# A nanobody interface with an aegerolysin type hemolysin

The target was an aegerolysin type hemolysin from Sordariomycetidae.

Target sequence: MTTATIAHGSVGEAASRSVTILVANFTDDQLELDKESTHLWRGAWGQDTTTPTVIKPGGSVLWRCRSYSVGQGIEGSVTYHFAGEIPHDKARFTWKSRVFGPNKYDAVTSRKECKIAVEGGGGLHALVAFIVATRESG

Starting nanobody sequence: QVQLVESGGGLVQAGGSLRLSCAASGFTKPIFLMAWYRQAPGKEREWVAAILANGGRPKYADSVKGRFTISRDNAKNTVYLQMNSLKPEDTAVYYCYVLSDRPYWGQGTQVTVSA

The predicted pose of the binder on its target:
């Protein structure tokens, strides 16, 4: 029996769908949360989830989003900027778990030297990894 | 449950080589990435090398490029770190890392490089 989760409006119910978002920062620069960029248009933030303010070089973080309503999806976005000198390059992560159709994820960065790999993310209780790394020729 | 078992650490003279291994077991969720980190006394833990589970190119910290090689055996869920041309600055506890449903850390293996 799971411990009841009450933080987001459903009492004593397990989530009908969920997305766990993992971000790994394999660049030399710290990623810092753009506070005004955090959006969760559908769904609720999971209990024990803290939107991290910093992702250190080599660091990894996670957060969870959930829906307790049958027929309600999950959709959100978070933007981080690369710390350091101006201009501020950014990385935006978008996650969608829709009632109809496959889950969708998007990751974009303005830093031309970097790319973001997107791994996993299928299913009702999805697990998706965004891996931010410097482009390398080998 | 989930276990990460490192091996292969030890004492070696500068210029020497060591090969670290990390056997991952007990995972019921996908493994996205395996990596090695290290922590020298009085310093923060730093990443050393990483490899994606799906076979993308390995990534290395600048301090080890050309000297260290990360590889994995997908059939055994085992990651390796071949360390060549070792320097005293490489002395640290080396930690295995796996990103799956959350970050997982090994207990570490000591590598000591004498001058």
């Amino acid at each position: 029996m799971t411990t009841a989760t009450i933080a987001h409006g459903s009492v004593g119910e397990a989530a009908s769908r969920s997305v766990t978002i993992l971000v790994a920062n394999f660049t030399d620069d710290q990623l810092e949360l753009d506070k005004e960029s955090t959006h969760l248009w559908r769904g609720a933030w999971g209990q024990d989830t803290t939107t991290p303010t910093v992702i250190k070089p080599g660091g990894s973080v996670l957060w969870r989003c959930r829906s307790y309503s049958v027929g309600q999806g999950i959709e959100g976005s978070v933007t981080y900027h690369f710390a350091g000198e101006i201009p501020h390059d950014k990385a935006r992560f978008t996650w969608k778990s829709r009632v109809f159709g496959p889950n969708k994820y998007d990751a974009v960065t303005s830093r031309k030297e970097c790319k973001i790999a997107v791994e996993g993310g299928g299913g009702l209780h999805a697990l998706v990894a965004f891996i931010v790394a410097t482009r390398e020729s080998g | 449950q989930v276990q990460l078992v490192e091996s292969g650490g030890g004492l070696v003279q500068a210029g020497g080589s060591l090969r670290l291994s990390c056997a991952a077991s007990g995972f019921t969720k996908p493994i996205f990435l395996m990596a090695w980190y290290r922590q020298a006394p009085g310093k923060e833990r730093e990443w050393v090398a990483a490899i994606l589970a799906n076979g993308g190119r390995p990534k290395y910290a600048d301090s080890v490029k050309g000297r260290f090689t990360i590889s994995r055996d997908n059939a055994k869920n085992t990651v390796y770190l071949q360390m060549n041309s070792l320097k005293p600055e490489d002395t640290a506890v080396y930690y295995c890392y796996v990103l799956s449903d959350r970050p997982y850390w090994g207990q570490g293996t000591q590598v000591t490089v004498s001058a």

Every structure and every change in binding described here came from computation, not measurement.

## Side chains of CDR1 and CDR3

The first round introduced Lys29Ser into the binder (numbered sequentially along each chain), and the variant's predicted grip on the target was tighter than before. In CDR1, both the lysine and the serine only grazed target Leu127, so the contacts did not explain the gain. A small, neutral residue may have been easier to accommodate beside a hydrophobic side chain than a long, charged one. Ser29 was carried forward in the running best.

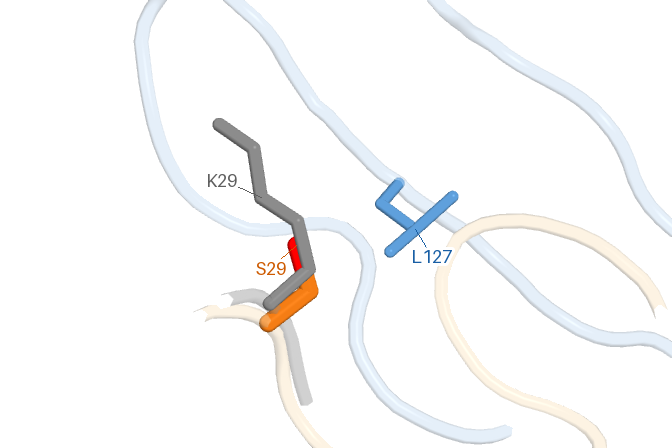
Lys29Ser beside target Leu127, with the old side chain in gray, the new one in orange and the target residue in blue. In every panel, a dashed line is a polar contact in that particular model; a bond that most other predictions lack is treated as absent in the text.

Taken alone, the Arg102Asn variant of round 2 was predicted to bind far less tightly than the running best. The CDR3 arginine had lain at the fringe of target Leu22 and Leu62, whereas the asparagine settled against Leu62. Elsewhere, binder Ala35 lost its packing against target Phe26. The cost may therefore have arisen away from the mutated site, and Arg102 was retained.

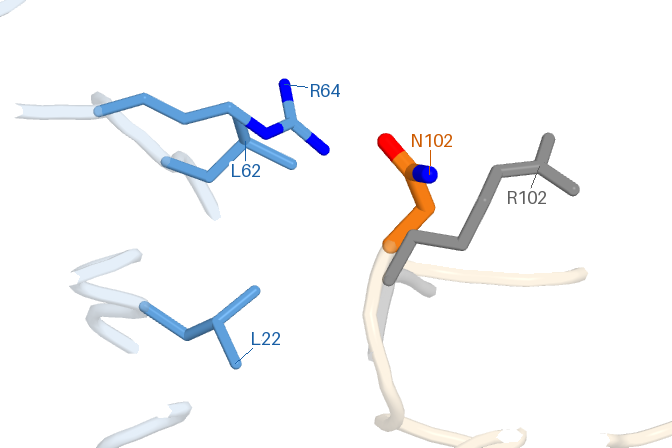
Arg102Asn with target Leu22, Leu62 and Arg64.

In round 3, the Leu33Ser variant was set against the running best, and its computed binding was far inferior. Leu33, in CDR1, had rested against target Phe26 and Ile131, but with serine the binder could not be placed reliably. Serine was probably too short to cover this hydrophobic surface or to make up for it with other contacts. The leucine stayed.

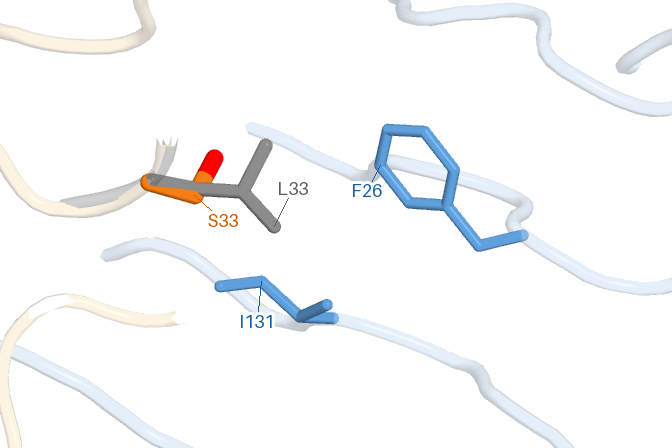
Leu33Ser, with the variant laid onto the earlier design's pose beside target Phe26 and Ile131.

## CDR2 together with the other loops

Applied to the running best in round 4, Asn54Tyr/Pro58Thr/Arg102Asn favored binding in the prediction. In CDR2, Tyr54 packed against target Glu119, to which the asparagine had hydrogen-bonded, and position 58 exchanged a marginal contact with target Glu136 for one with Phe26. In CDR3, Asn102 formed a hydrogen bond to target Arg64.

The binder also shifted. Its Trp47 met target Pro57, its Leu52 met target Phe26, and its Arg57 hydrogen-bonded to the backbone of target Thr134. In exchange, binder Leu33 left target Ile131, and binder Ala35 and Tyr37 left target Phe26. No single mutation could be credited, although the poor showing of Arg102Asn alone suggested that its partners either offset its cost or changed its surroundings. All three entered the running best.

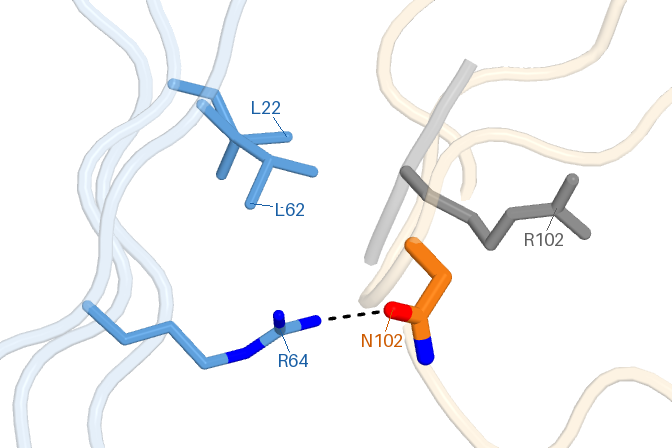
Arg102Asn in round 4, with target Leu22, Leu62 and Arg64.

The Phe32Leu/Tyr54Gln/Asn102Ser variant of round 5 had a looser modelled grip than the running best. In CDR1, Leu32 kept the phenylalanine's contacts with target Glu119, Leu127 and Ala129 and added Val128, but lost Leu22. Binder Gln54 made a backbone hydrogen bond with target Glu119, while Ser102 gave up the bond to target Arg64 and only skimmed Leu22 and Leu62. The pose moved, recovering some earlier contacts but undoing those that binder Trp47, Leu52 and Arg57 had just gained. Any of these losses could have contributed, and the variant was discarded.

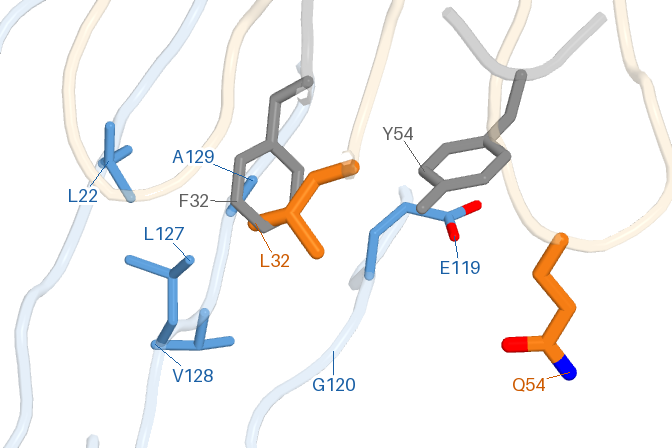
Phe32Leu and Tyr54Gln with target Leu22, Glu119, Gly120, Leu127, Val128 and Ala129.

In round 6, the Arg57Ser/Lys59His/Asp101Met variant was expected to bind much less tightly than the running best. In CDR2, Arg57 had formed a salt bridge with target Glu136 and Lys59 another with target Asp28, and both had lain against target Phe26. In CDR3, Asp101 had made a backbone hydrogen bond with target Arg64 and packed against Leu127. No dependable pose emerged for the variant. Removing positive charges opposite acidic target residues was a plausible cause, though the methionine's effect could not be separated. None of the mutations was kept.

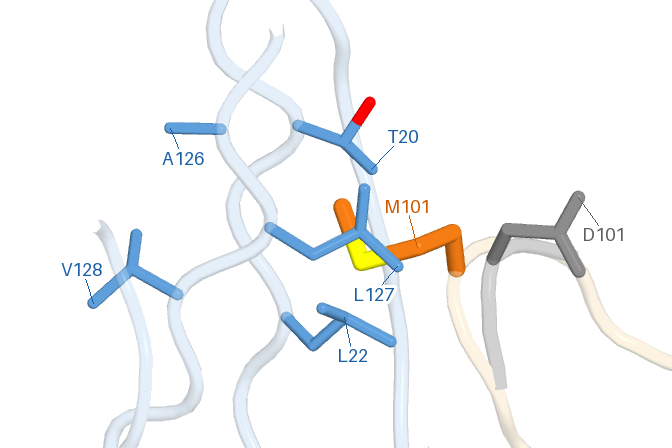
Asp101Met, with the variant laid onto the earlier design's pose near target Thr20, Leu22, Ala126, Leu127 and Val128.

## Individual positions in CDR2

When the Ile51Phe variant was compared with the running best in round 7, its predicted binding was markedly inferior. Binder Ile51 had scarcely reached target Phe26, and the phenylalanine made no lasting contact with the target. The pose nevertheless changed: binder Tyr37 gained a hydrogen bond to the backbone of target Gly58, but Trp47 parted from target Pro57 and Arg57 lost a hydrogen bond to target Thr134. This position usually faces into a nanobody's core, so the larger ring may have displaced CDR2. Ile51 was retained.

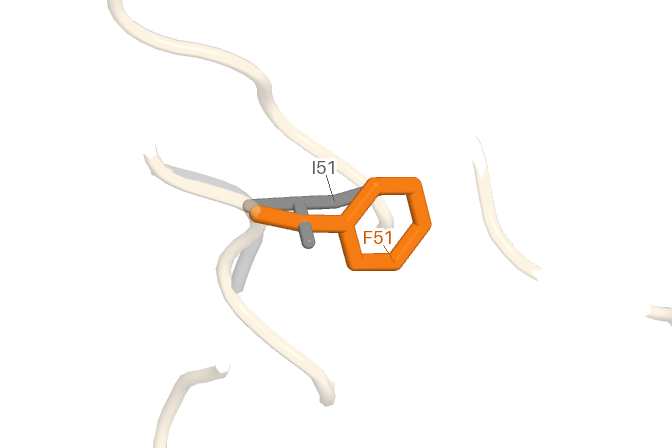
Ile51Phe, with the old binder laid onto the new pose and no target residue near enough to be drawn.

In round 8, Arg57Thr was computed to disfavor binding strongly. The arginine had packed against target Phe26, hydrogen-bonded to Thr134 and paired with Glu136, whereas the threonine held no stable contact. As the binder moved, its Leu33 and Tyr37 gained contacts, while its Trp47, Leu52 and Tyr54 lost packing against target Pro57, Phe26 and Glu119, respectively. This isolated mutation suggested that the site needed arginine's reach and positive charge, and Arg57 stayed.

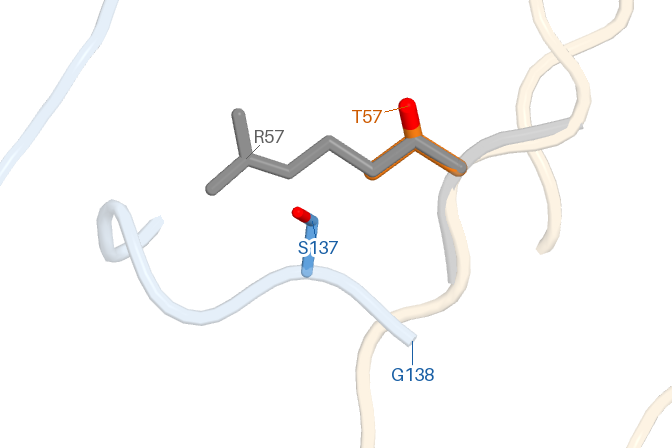
Arg57Thr, with the old binder laid onto the new pose near target Ser137 and Gly138.

The predicted grip of the Leu52Phe variant in round 9 was far looser than that of the running best. Leucine had bridged target Phe26 and Ile131, but phenylalanine kept only Ile131. In the altered pose, binder Leu33, Ala35 and Tyr37 regained packing, yet the links from binder Trp47, Tyr54 and Arg57 to target Pro57, Glu119 and the Thr134 backbone were lost. Hydrophobicity alone was apparently insufficient, and the rigid ring may have fitted poorly where the branched side chain had sat. The mutation was dropped.

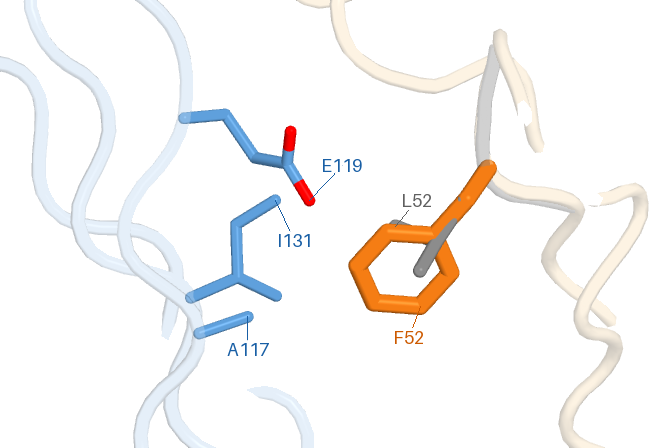
Leu52Phe, with the old binder laid onto the new pose near target Ala117, Glu119 and Ile131.

## Contacts along the target's strands

Taken alone, the Pro103Gln variant of round 10 was predicted to bind more tightly than the running best. The CDR3 glutamine preserved the proline's packing against target Leu62 and added a hydrogen bond to the backbone of target Ser60. Elsewhere, framework Glu44 gained a salt bridge with target Lys56, while binder Tyr54 eased away from target Glu119. Unlike proline, glutamine can donate hydrogen bonds, which probably suited the accessible backbone of this strand. Gln103 joined the running best.

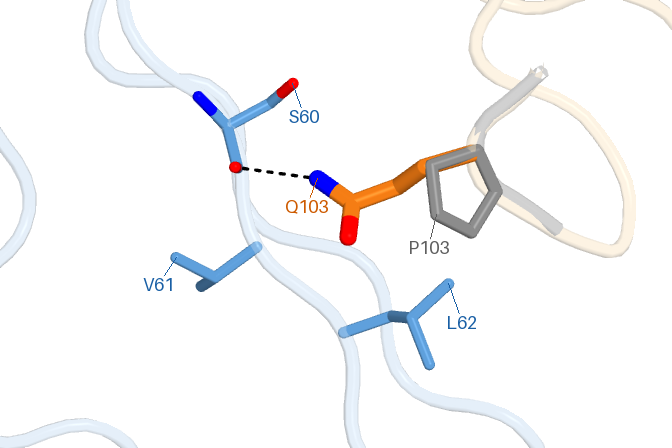
Pro103Gln with target Ser60, Val61 and Leu62.

Round 11 set Phe32Tyr/Leu52Tyr/Arg57Gln against this new running best, and its modelled binding was greatly inferior. Binder Phe32 had covered target Leu22, Glu119, Leu127 and Ala129, Leu52 had spanned target Phe26 and Ile131, and Arg57 had engaged target Phe26, Thr134 and Glu136. The variant had no trustworthy placement. A ring at position 52 and the loss of Arg57 echoed earlier setbacks, so Phe32Tyr could not be judged separately. All three were discarded.

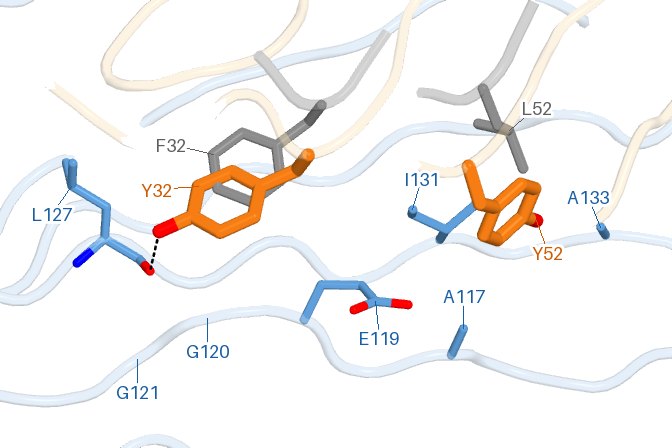
Phe32Tyr and Leu52Tyr with target residues including Glu119, Leu127, Ile131 and Ala133.

## In and around the rim of the interface

Applied to the running best in round 12, Thr58Arg was predicted to be roughly neutral for binding. Both side chains made only glancing contact with target Phe26. Unlike its CDR2 neighbors Arg57 and Lys59, the new arginine found no acidic partner, which may explain why its charge added nothing evident. Thr58 remained.

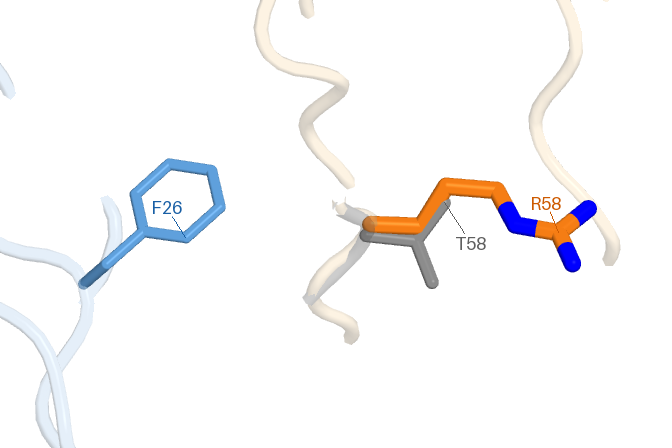
Thr58Arg beside target Phe26.

In round 13, the computed grip of the Ser29Thr variant was scarcely tighter or looser than before. With its extra methyl group, threonine packed against target Leu127, which serine had only brushed. The added contact was apparently too small to matter, and Ser29 was kept.

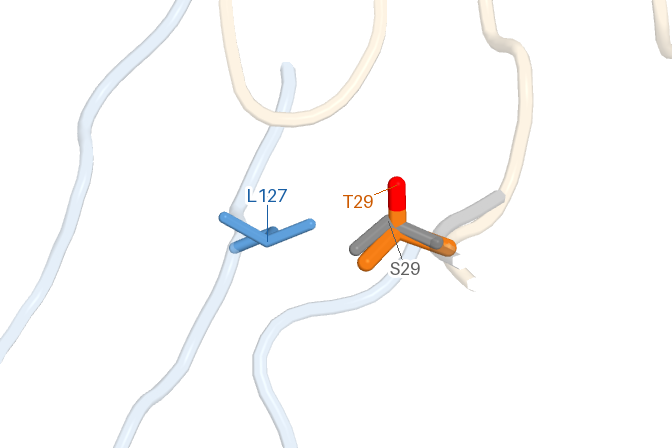
Ser29Thr beside target Leu127.

The Leu33Glu/Tyr54Gln/Asn102Asp variant of round 14 was expected to bind about as tightly as the running best. Binder Glu33 traded packing against target Phe26 for a hydrogen bond to target Ser60. Where their predecessors had made only faint contact, Gln54 lay against target Glu119 and Asp102 formed a salt bridge with target Arg64. These gains may have balanced the lost hydrophobic contact. Position 33 could thus accept a polar residue longer than serine, at least in this combination, but the variant was not adopted.

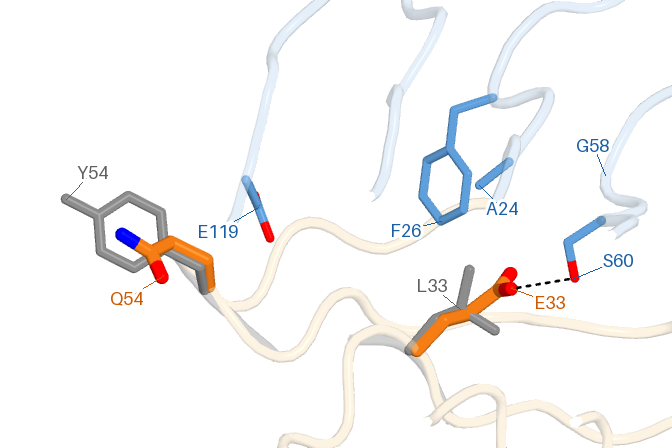
Leu33Glu and Tyr54Gln with target Ala24, Phe26, Gly58, Ser60 and Glu119.

In round 15, the Tyr54Ser variant was compared with the running best, and its predicted binding was essentially indistinguishable. Neither residue did more than graze target Glu119, suggesting that the ring contributed little in this design. Tyr54 was left in place.

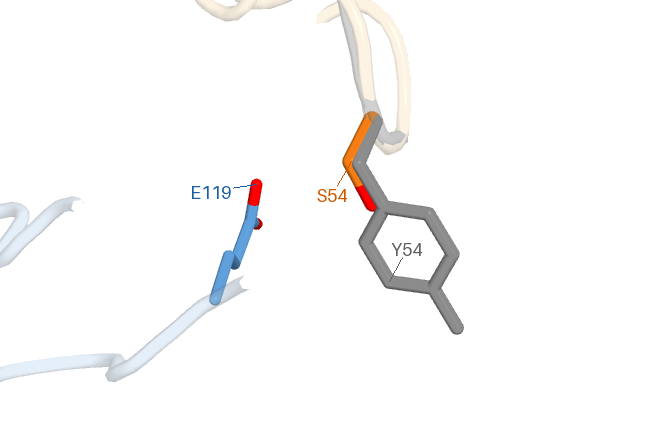
Tyr54Ser beside target Glu119.

## The interface as a whole

The best design overall came from round 10 and carried Lys29Ser/Asn54Tyr/Pro58Thr/Arg102Asn/Pro103Gln. It was predicted to bind far better than the starting nanobody, and its interface was modelled with confidence.

Final sequence: QVQLVESGGGLVQAGGSLRLSCAASGFTSPIFLMAWYRQAPGKEREWVAAILAYGGRTKYADSVKGRFTISRDNAKNTVYLQMNSLKPEDTAVYYCYVLSDNQYWGQGTQVTVSA

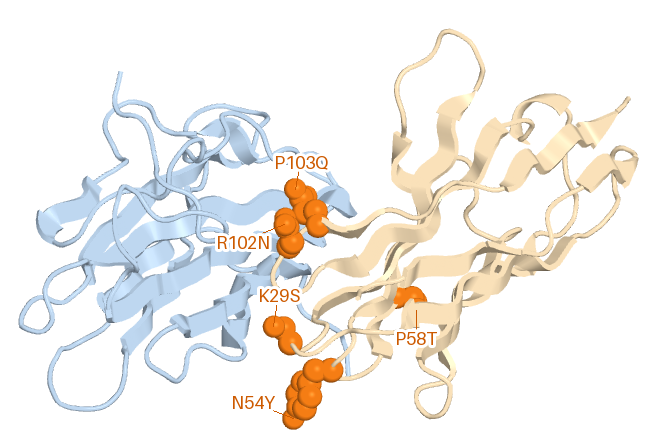
The final complex, with the target in pale blue, the binder in pale orange and the side chains that differ from the start as orange spheres.

The predictions favored a binder that covered the target's hydrophobic strands and matched the charges around them. Binder Phe32 lay over target Leu22, Leu127 and Ala129, while binder Leu33, Ala50 and Leu52 gathered around target Phe26, with Leu52 also reaching target Ile131. Long, basic side chains suited the acidic loops: Arg57 opposite target Glu136 and, on less direct evidence, Lys59 opposite target Asp28. Glutamine was favored at binder position 103, where it combined packing with a bond to the target backbone, and a small polar residue at position 29. Framework Trp47 and Glu44 added contacts with target Pro57 and Lys56, though neither was varied.

Binder positions 54 and 58 tolerated the single substitutions tried, whereas results at 33 and 102 varied with the residue and its accompanying mutations. The predictions argued against shortening Arg57, placing aromatic rings at 51 or 52, and introducing Leu33Ser or Arg102Asn alone.